# Editing a minibinder against an AbiV family protein

The target is an AbiV family abortive infection protein from Microbacteriaceae.

Target sequence: MGNFEGLNQRQAIALIEEMDSAKHLLAYGERTVRSAAFADTTRDPILTMLSIGVEKLLKVAVGLVALDESGAWPTQTVMKREFGHGVVKLDGLLREKLRAGIGDKSSYAQGWFAKVETDPVWPILLDALDAYGRSGRFYNLDLLADEPQSWDSPSAQWTLVENCAIDASPELQALRDAGFAGDMAAFNRLTRGTNTAIADSLHRWWEAIAVLGRHGLMGEHNKAFGFEVHPNAVGRQIEGDAQ

Starting binder: GPTLEEIVEYILELVREAKYNDKLSLEKFKKIIELIKRLIKIVKDNGYDNTMKMRKAKYKLKELEEVYEERKR

Folding the sequences together gives this model.
């Protein structure tokens, strides 16, 4: 089959398990965003699942690029030195590799890459996940120890993501205005619409990574990655099944 | 009609949406603060005031008032 050439059997199994972990964290996190009624009750579960899931997917993707380029998975030292700077840096590294290879691919693949490149919400969401994954998950513990962090709380950062989604949508802006004017139901619709926009931003990025993987952008021998991590590969097990 | 919990959640939403909206005019900002205060009074008058969410809402209102005063300067 030629899939993931350069890995021994133990490494291949670990890779499969890591891809499975990443896709399920992303799927549960996405569905939690779509169904959230209140940020205060769901924010930390969302940030936890997504910061870990995004980091895992990005490390797998950049690792596959390195495997393709050198014939071996990066050492732990390389992973820490080159890829240990958080998900913002990881996404940037992957983007450079994708950008270098995308011109030789179909218009379908190029279209998927362009969707991520032009998404105004994704960079702000990624910033929030980056901060949470590095230290934001300890924000309140640091405050209780009288050692406040230098950046905004996870709550404040999630609100910036929400505002970005609203600012990109005249429809959501109108709902926010109606909510300020006393229409409580408009705020409920605003919450659902904003959550949908954020979840859609994550979904586009996630699906684009999978599609580009299928097209060989993480290596011609690594295309199985794109089938394994695609959002459709998770299936119905997360929906809790009917009856 | 809305439940008291729904009113509390509306208060929290008003504070959050106003605090991070740098495009609000001072007039609209003040009207939103006045609305929040009226809603807090409704919750208090109905005996629902002593919850952690209401403590948070009142603290966040103070933060919002500080933002308003800073914008006035």
């Amino acid at each position: 089959m030629g899939n993931f050439e350069g890995l021994n059997q133990r490494q291949a199994i670990a890779l499969i398990e890591e891809m499975d972990s990443a896709k399920h964290l992303l799927a549960y996190g996405e569905r939690t965003v779509r169904s959230a009624a209140f940020a205060d009750t769901t924010r930390d579960p969302i940030l936890t699942m997504l910061s870990i899931g995004v980091e895992k997917l990005l490390k797998v993707a950049v690792g596959l690029v390195a495997l393709d380029e050198s014939g071996a998975w990066p050492t732990q030292t390389v992973m820490k030195r080159e890829f240990g700077h958080g998900v913002v840096k990881l996404d940037g590294l992957l983007r450079e590799k994708l950008r270098a290879g995308i011109g030789d691919k179909s218009s379908y693949a190029q279209g998927w890459f362009a969707k991520v490149e032009t998404d105004p919400v994704w960079p702000i969401l990624l910033d929030a996940l980056d901060a949470y994954g590095r230290s934001g998950r300890f924000y309140n513990l640091d405050l209780l120890a009288d050692e406040p962090q230098s950046w905004d709380s996870p709550s404040a950062q999630w609100t910036l993501v929400e505002n970005c989604a609203i600012d990109a949508s005249p429809e959501l802006q109108a709902l926010r205005d109606a909510g300020f004017a006393g229409d409580m139901a408009a705020f409920n619709r605003l919450t659902r619409g904003t959550n949908t926009a954020i979840a859609d931003s994550l979904h586009r990025w996630w699906e684009a990574i999978a599609v580009l993987g299928r097209h060989g952008l993480m290596g011609e021998h690594n295309k199985a990655f794109g089938f394994e991590v695609h959002p459709n590969a998770v299936g119905r097990q997360i929906e809790g099944d009917a009856q | 009609g809305p439940t008291l919990e729904e009113i509390v959640e509306y208060i929290l939403e008003l504070v959050r949406e106003a605090k991070y909206n740098d495009k609000l005019s001072l007039e609209k900002f003040k009207k939103i603060i006045e609305l929040i205060k009226r809603l807090i009074k409704i919750v208090k008058d109905n005996g629902y005031d002593n919850t952690m969410k209401m403590r948070k809402a009142k603290y966040k209102l103070k933060e919002l008032e500080e933002v308003y005063e800073e914008r006035k300067r």

Every structure and effect described here is computed by a prediction model, not measured.

## Helices 2 and 3

The first variant, p.Leu35Met in binder helix 2, leaves predicted affinity essentially unchanged. Leucine only grazes target Phe180, and the similarly nonpolar methionine does the same.

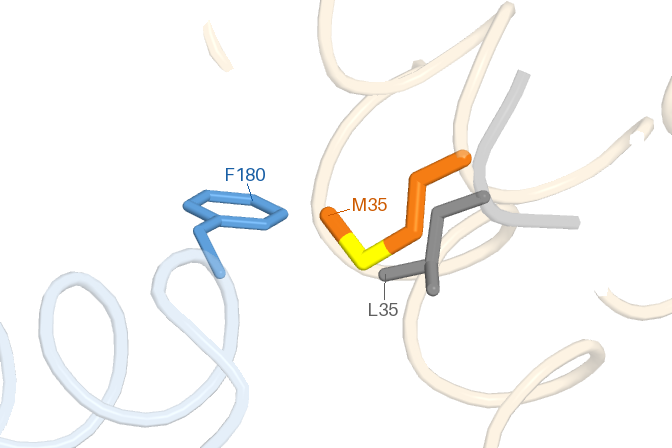
The p.Leu35Met edit beside target Phe180, with the old side chain gray, the new one orange and the target blue. The close-ups each come from a single predicted structure, whose polar contacts are dashed; the text follows the consensus of the predictions, so the two can differ.

In helix 3, p.Lys56Arg also makes no real difference to the prediction. Both side chains form a salt bridge with target Asp40, so either positive group seems to serve.

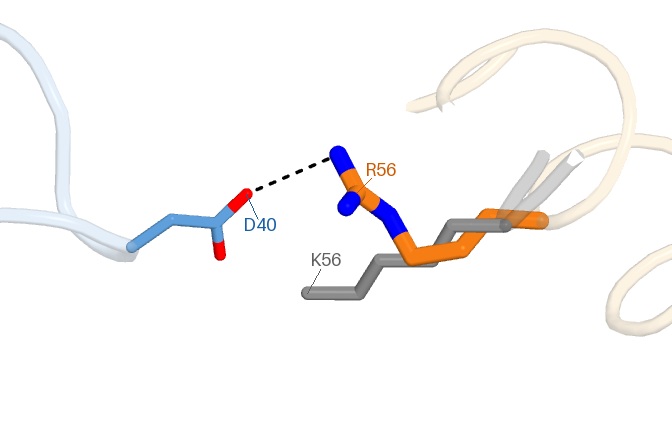
The p.Lys56Arg edit beside target Asp40.

## Helix 1 and the surrounding contacts

With p.Glu9Met + p.Tyr10Phe + p.Ala18Pro, all in helix 1, the design is about as likely to bind, by the model. Met9 rests against target Phe38, which glutamate only brushed. Phe10 keeps target Met184 and Phe187 but, lacking a hydroxyl, loses the hydrogen bonds to the target backbone at Gly179 and Gly182. Pro18 gives up alanine's contact with target Phe180. The pose shifts and other contacts are exchanged, so gains may be masking losses.

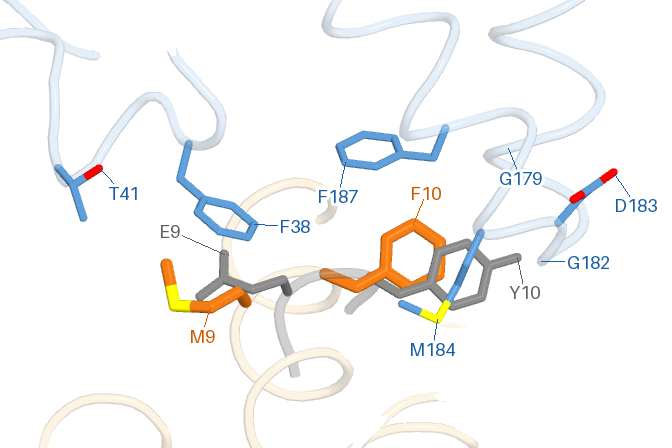
The p.Tyr10Phe and p.Glu9Met edits with target Phe38, Gly179, Gly182, Met184 and Phe187.

Predicted affinity falls with p.Ala18Trp. Alanine lies against target Phe180, whereas with tryptophan the binder cannot be placed reliably. The bulky indole probably has no room there.

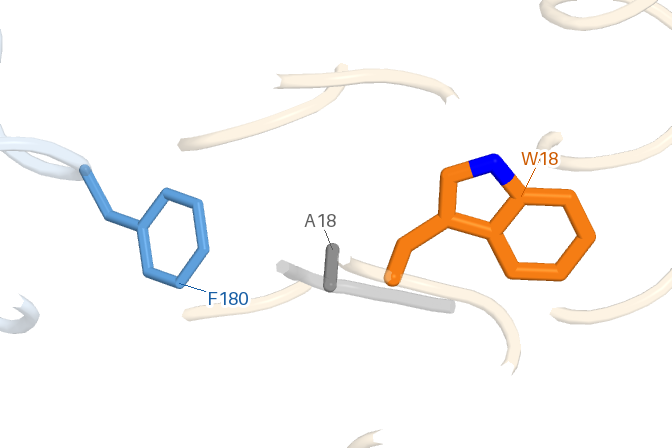
The p.Ala18Trp edit beside target Phe180.

The helix 1 variant p.Ile7Tyr + p.Tyr10Gln + p.Tyr20His is far less likely to bind, by the model. Binder Ile7 only skims target Met184, but both original tyrosines are well engaged. Tyr10 covers target Gly182, Met184 and Phe187, while Tyr20 lies on target Ala156 and Thr159. Losing those rings may be costly, though the variant has no dependable pose and no one edit can be blamed.

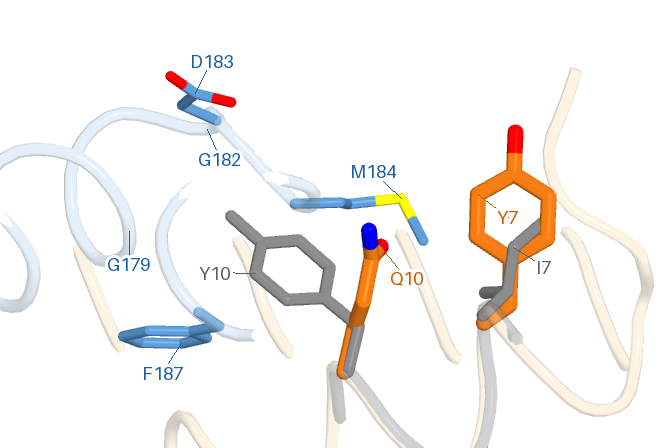
The p.Tyr10Gln and p.Ile7Tyr edits, laid onto the earlier pose, with target Gly182, Met184 and Phe187.

For p.Leu14Ile + p.Tyr20Ser + p.Lys56Tyr, predicted affinity again falls steeply. The edits reshape a helix 1 side chain that meets target Phe180 and Phe187, remove the ring at position 20, and take away the charge paired with target Asp40. Any of these could matter, and the new arrangement is too uncertain to interpret. The starting sequence remains the best design so far.

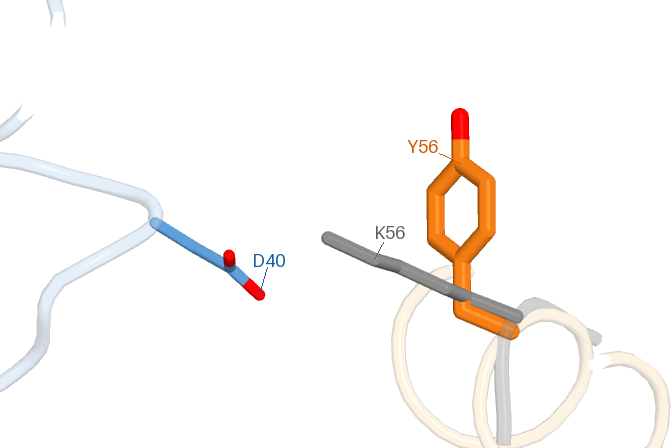
The p.Lys56Tyr edit, laid onto the earlier pose, beside target Asp40.

The helix 1 edit p.Glu13Ser raises predicted affinity and is carried forward. Both residues touch target Phe187, and a small neutral side chain plausibly suits that nonpolar ring better than a carboxylate does. Binder Arg16 also gains a hydrogen bond to target Thr159. The improvement comes despite two new approaches between like charges: binder Glu9 near target Asp40, and binder Glu17 near target Glu162.

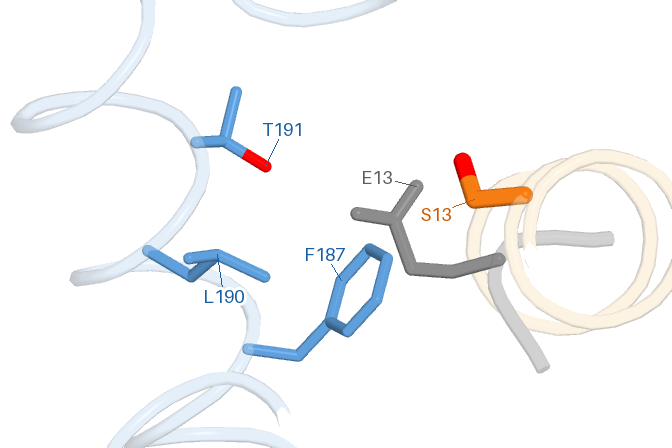
The p.Glu13Ser edit with target Phe187, Leu190 and Thr191.

On that background, p.Glu17Asp + p.Leu35Lys + p.Lys56Gly makes binding much less likely, by the model. It shortens the helix 1 acid beside target Phe180, puts a charge where leucine now meets target Gly182, and removes the partner of target Asp40. Glycine may also loosen helix 3. No trustworthy pose emerges to separate these possibilities.

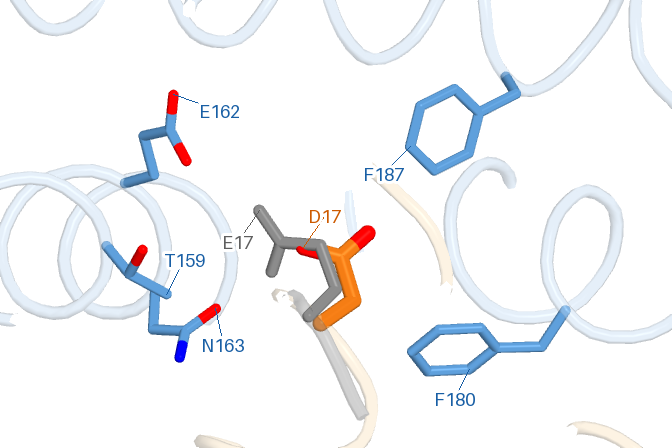
The p.Glu17Asp edit, laid onto the earlier pose, with target Glu162, Phe180 and Phe187.

On its own, p.Tyr20Asn lowers predicted affinity. Asparagine keeps the contact with target Thr159 and the hydrogen bond from its own backbone to target Asn163, but it no longer reaches target Ala156. Binder Arg16 also loses its hold on Thr159. The tyrosine ring apparently supplies packing that a small amide cannot.

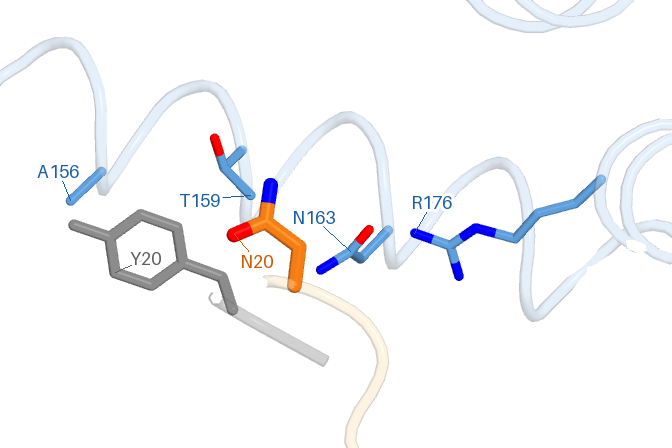
The p.Tyr20Asn edit with target Ala156, Thr159 and Asn163.

## Around target Phe180

Trimming helix 2 with p.Ile32Val has no appreciable effect on predicted affinity. Valine, one carbon smaller, still reaches target Phe180. Isoleucine stays in the best design so far.

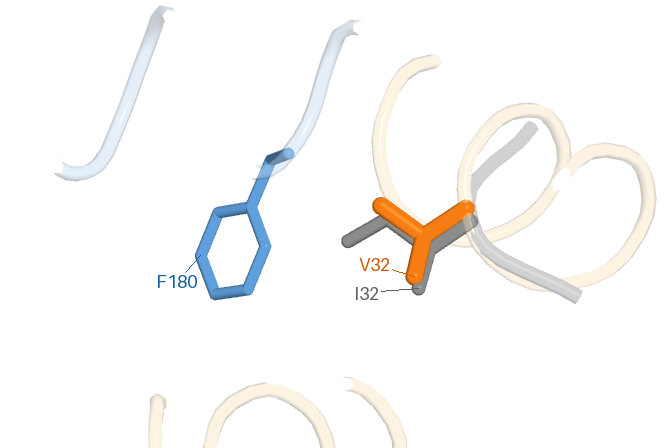
The p.Ile32Val edit beside target Phe180.

With p.Glu17Met, predicted affinity rises sharply, and this becomes the best design so far. Glutamate lay against target Phe180 with its charge close to target Glu162. Methionine removes that like-charge pairing and touches both Phe180 and Phe187. A flexible nonpolar chain suits an aromatic surface, so better packing and less repulsion probably both contribute.

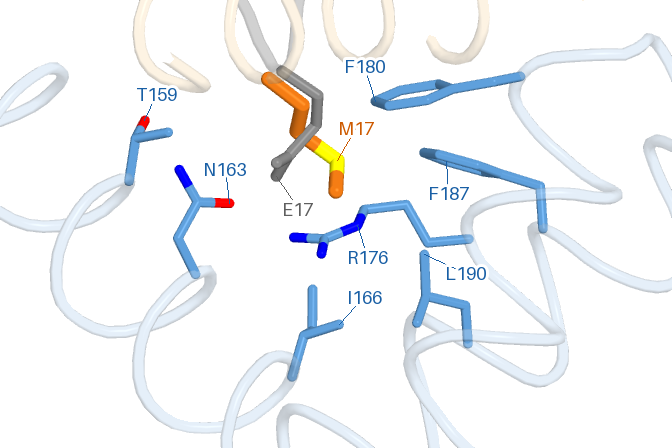
The p.Glu17Met edit with target Ile166, Phe180, Phe187 and Leu190.

Repeated with binder Met17 in place, p.Ile32Val again leaves the prediction level and is set aside. Either branched side chain maintains the contact with target Phe180.

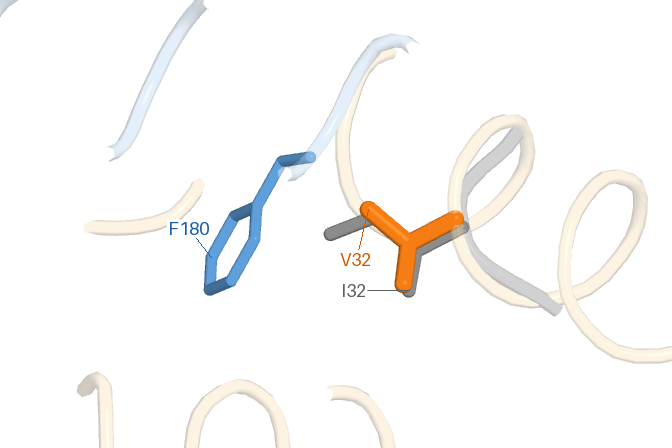
The p.Ile32Val edit next to target Phe180.

The variant p.Met17Ile + p.Leu24Gln + p.Lys56Leu is less likely to bind, by the model. Ile17 keeps target Phe180 and gains a backbone hydrogen bond to target Asn163, but it trades the Phe187 ring for the target's acidic Glu162. Gln24, in the loop after helix 1, still meets Phe180, while Leu56 loses the salt bridge to target Asp40. New packing elsewhere does not appear to compensate, and the share of each edit is unknown.

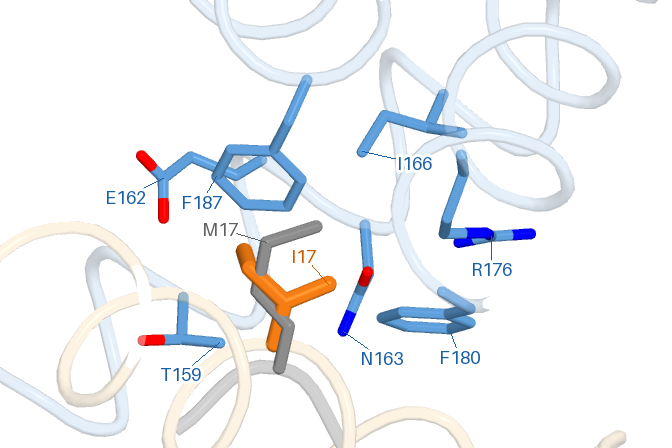
The p.Met17Ile edit with target Glu162, Asn163, Phe180 and Phe187.

## The edges of the interface

Early in helix 1, p.Glu5Lys leaves predicted affinity about where it was, so it is not kept. Neither residue makes a lasting contact with the target. A salt bridge appears between binder Lys28 and target Asp177, without evident benefit.

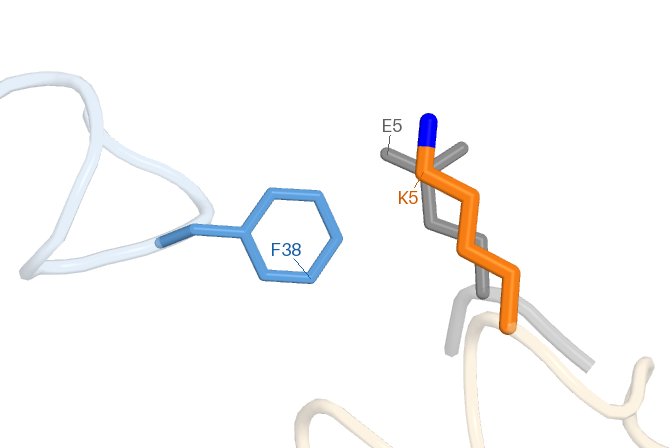
The p.Glu5Lys edit with target Phe38.

In helix 2, p.Lys31Gln + p.Ile32Val + p.Arg38Glu makes the design more likely to bind, by the model, and all three edits are carried forward. Gln31 settles against target Ala181, where lysine had no stable contact. Val32 keeps target Phe180, and position 38 has no regular partner before or after. Elsewhere, binder Leu12 meets target Phe38, binder Lys28 pairs with target Asp177, and binder Glu9 no longer crowds target Asp40. Valine alone was neutral twice, so the gain probably involves one or both of the other edits.

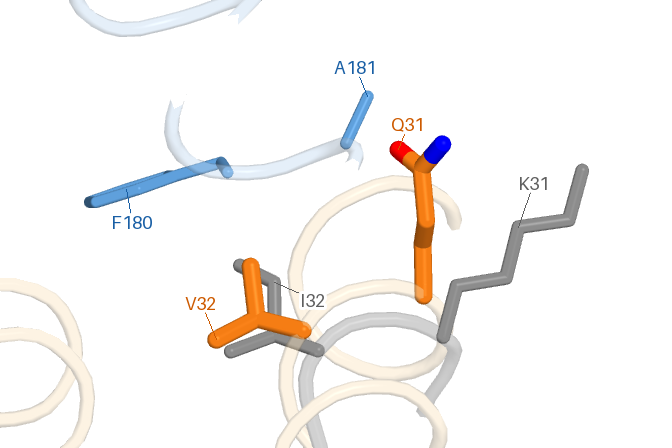
The p.Ile32Val and p.Lys31Gln edits with target Phe180 and Ala181.

## Helix 1 and the adjoining loop

Predicted affinity falls with p.Tyr10Thr. Threonine retains target Phe187, but loses target Gly182 and Met184 and the hydrogen bond to the target backbone at Gly179. Binder Pro2 also leaves Met184, and binder Lys23 loses its salt bridge to target Asp167. As phenylalanine was tolerated in an earlier combination, the ring's reach may matter more than its hydroxyl.

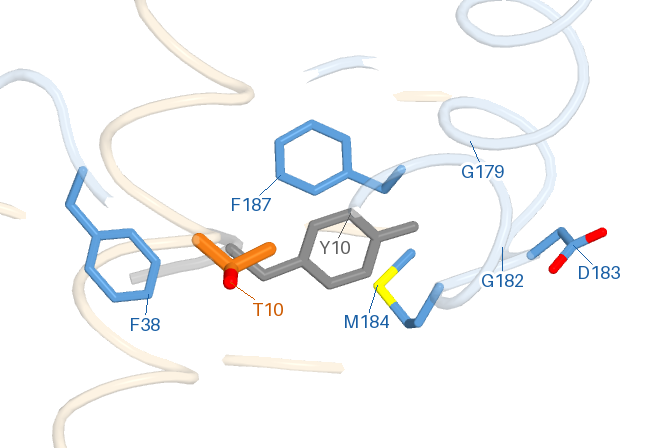
The p.Tyr10Thr edit with target Gly179, Gly182, Met184 and Phe187.

The variant p.Glu9Lys + p.Ala18Val + p.Leu24Lys is about as likely to bind as the best design so far, by the model, and is not adopted. Lys9 touches target Phe38 as glutamate did, and Val18 makes fuller contact with target Phe180 than alanine. Lys24 stays on Phe180 and pairs with target Asp177, but binder Lys28 loses that same partner. One salt bridge may simply be replacing another.

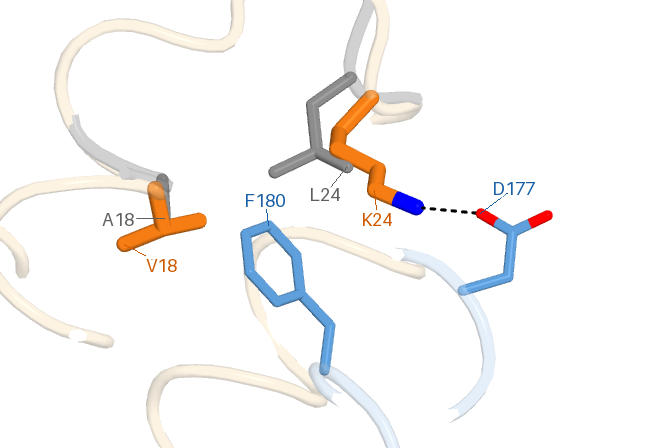
The p.Leu24Lys and p.Ala18Val edits with target Asp177 and Phe180.

Combining p.Glu9Pro + p.Leu14Ile + p.Tyr20Val lowers predicted affinity. Pro9 still meets target Phe38, and Ile14 touches target Phe187 as well as Phe180. Val20 keeps target Thr159 but loses target Ala156 and the hydrogen bond to target Asn163. That echoes the asparagine variant, although proline may also strain the helix.

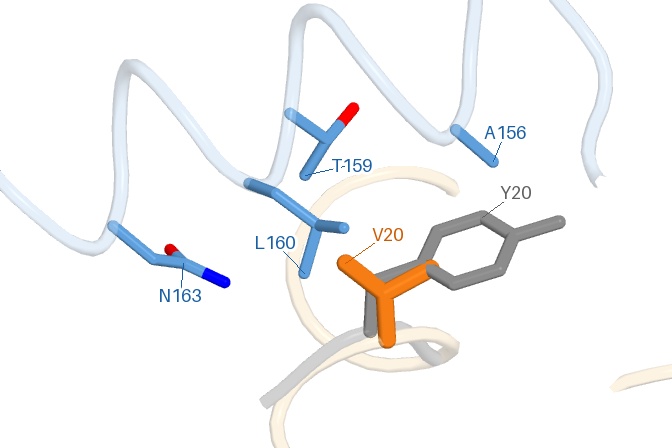
The p.Tyr20Val edit with target Ala156, Thr159, Leu160 and Asn163.

## The whole interface

The best design overall carries p.Glu13Ser + p.Glu17Met + p.Lys31Gln + p.Ile32Val + p.Arg38Glu. By the model, it is far more likely to bind than the starting design, and its interface is predicted with confidence.

Final binder: GPTLEEIVEYILSLVRMAKYNDKLSLEKFKQVIELIKELIKIVKDNGYDNTMKMRKAKYKLKELEEVYEERKR

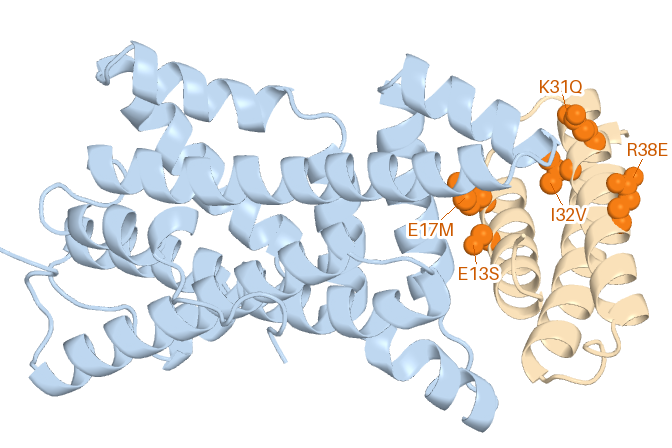
The final complex, with the target pale blue, the binder pale orange and side chains that differ from the start as orange spheres.

The predictions favor a binder that covers target Phe180 and Phe187 with uncharged, mostly nonpolar side chains. The clearest evidence is for methionine at binder position 17 and a small neutral serine at 13, each replacing glutamate. Binder Leu14, Leu24 and either valine or isoleucine at 32 complete the cover. Two binder aromatics flank this patch: Tyr10 over target Gly182, Met184 and Phe187, and Tyr20 over target Ala156 and Thr159.

At the edges, the favored design has Gln31 against target Ala181, though this helped only as part of a group of edits. It also keeps a positive side chain at 56 for target Asp40. Every variant lacking that charge fared worse, but each carried other edits too.

The predictions argue against acids at binder positions 13 and 17, smaller nonaromatic residues at 10 and 20, and anything as bulky as tryptophan at 18.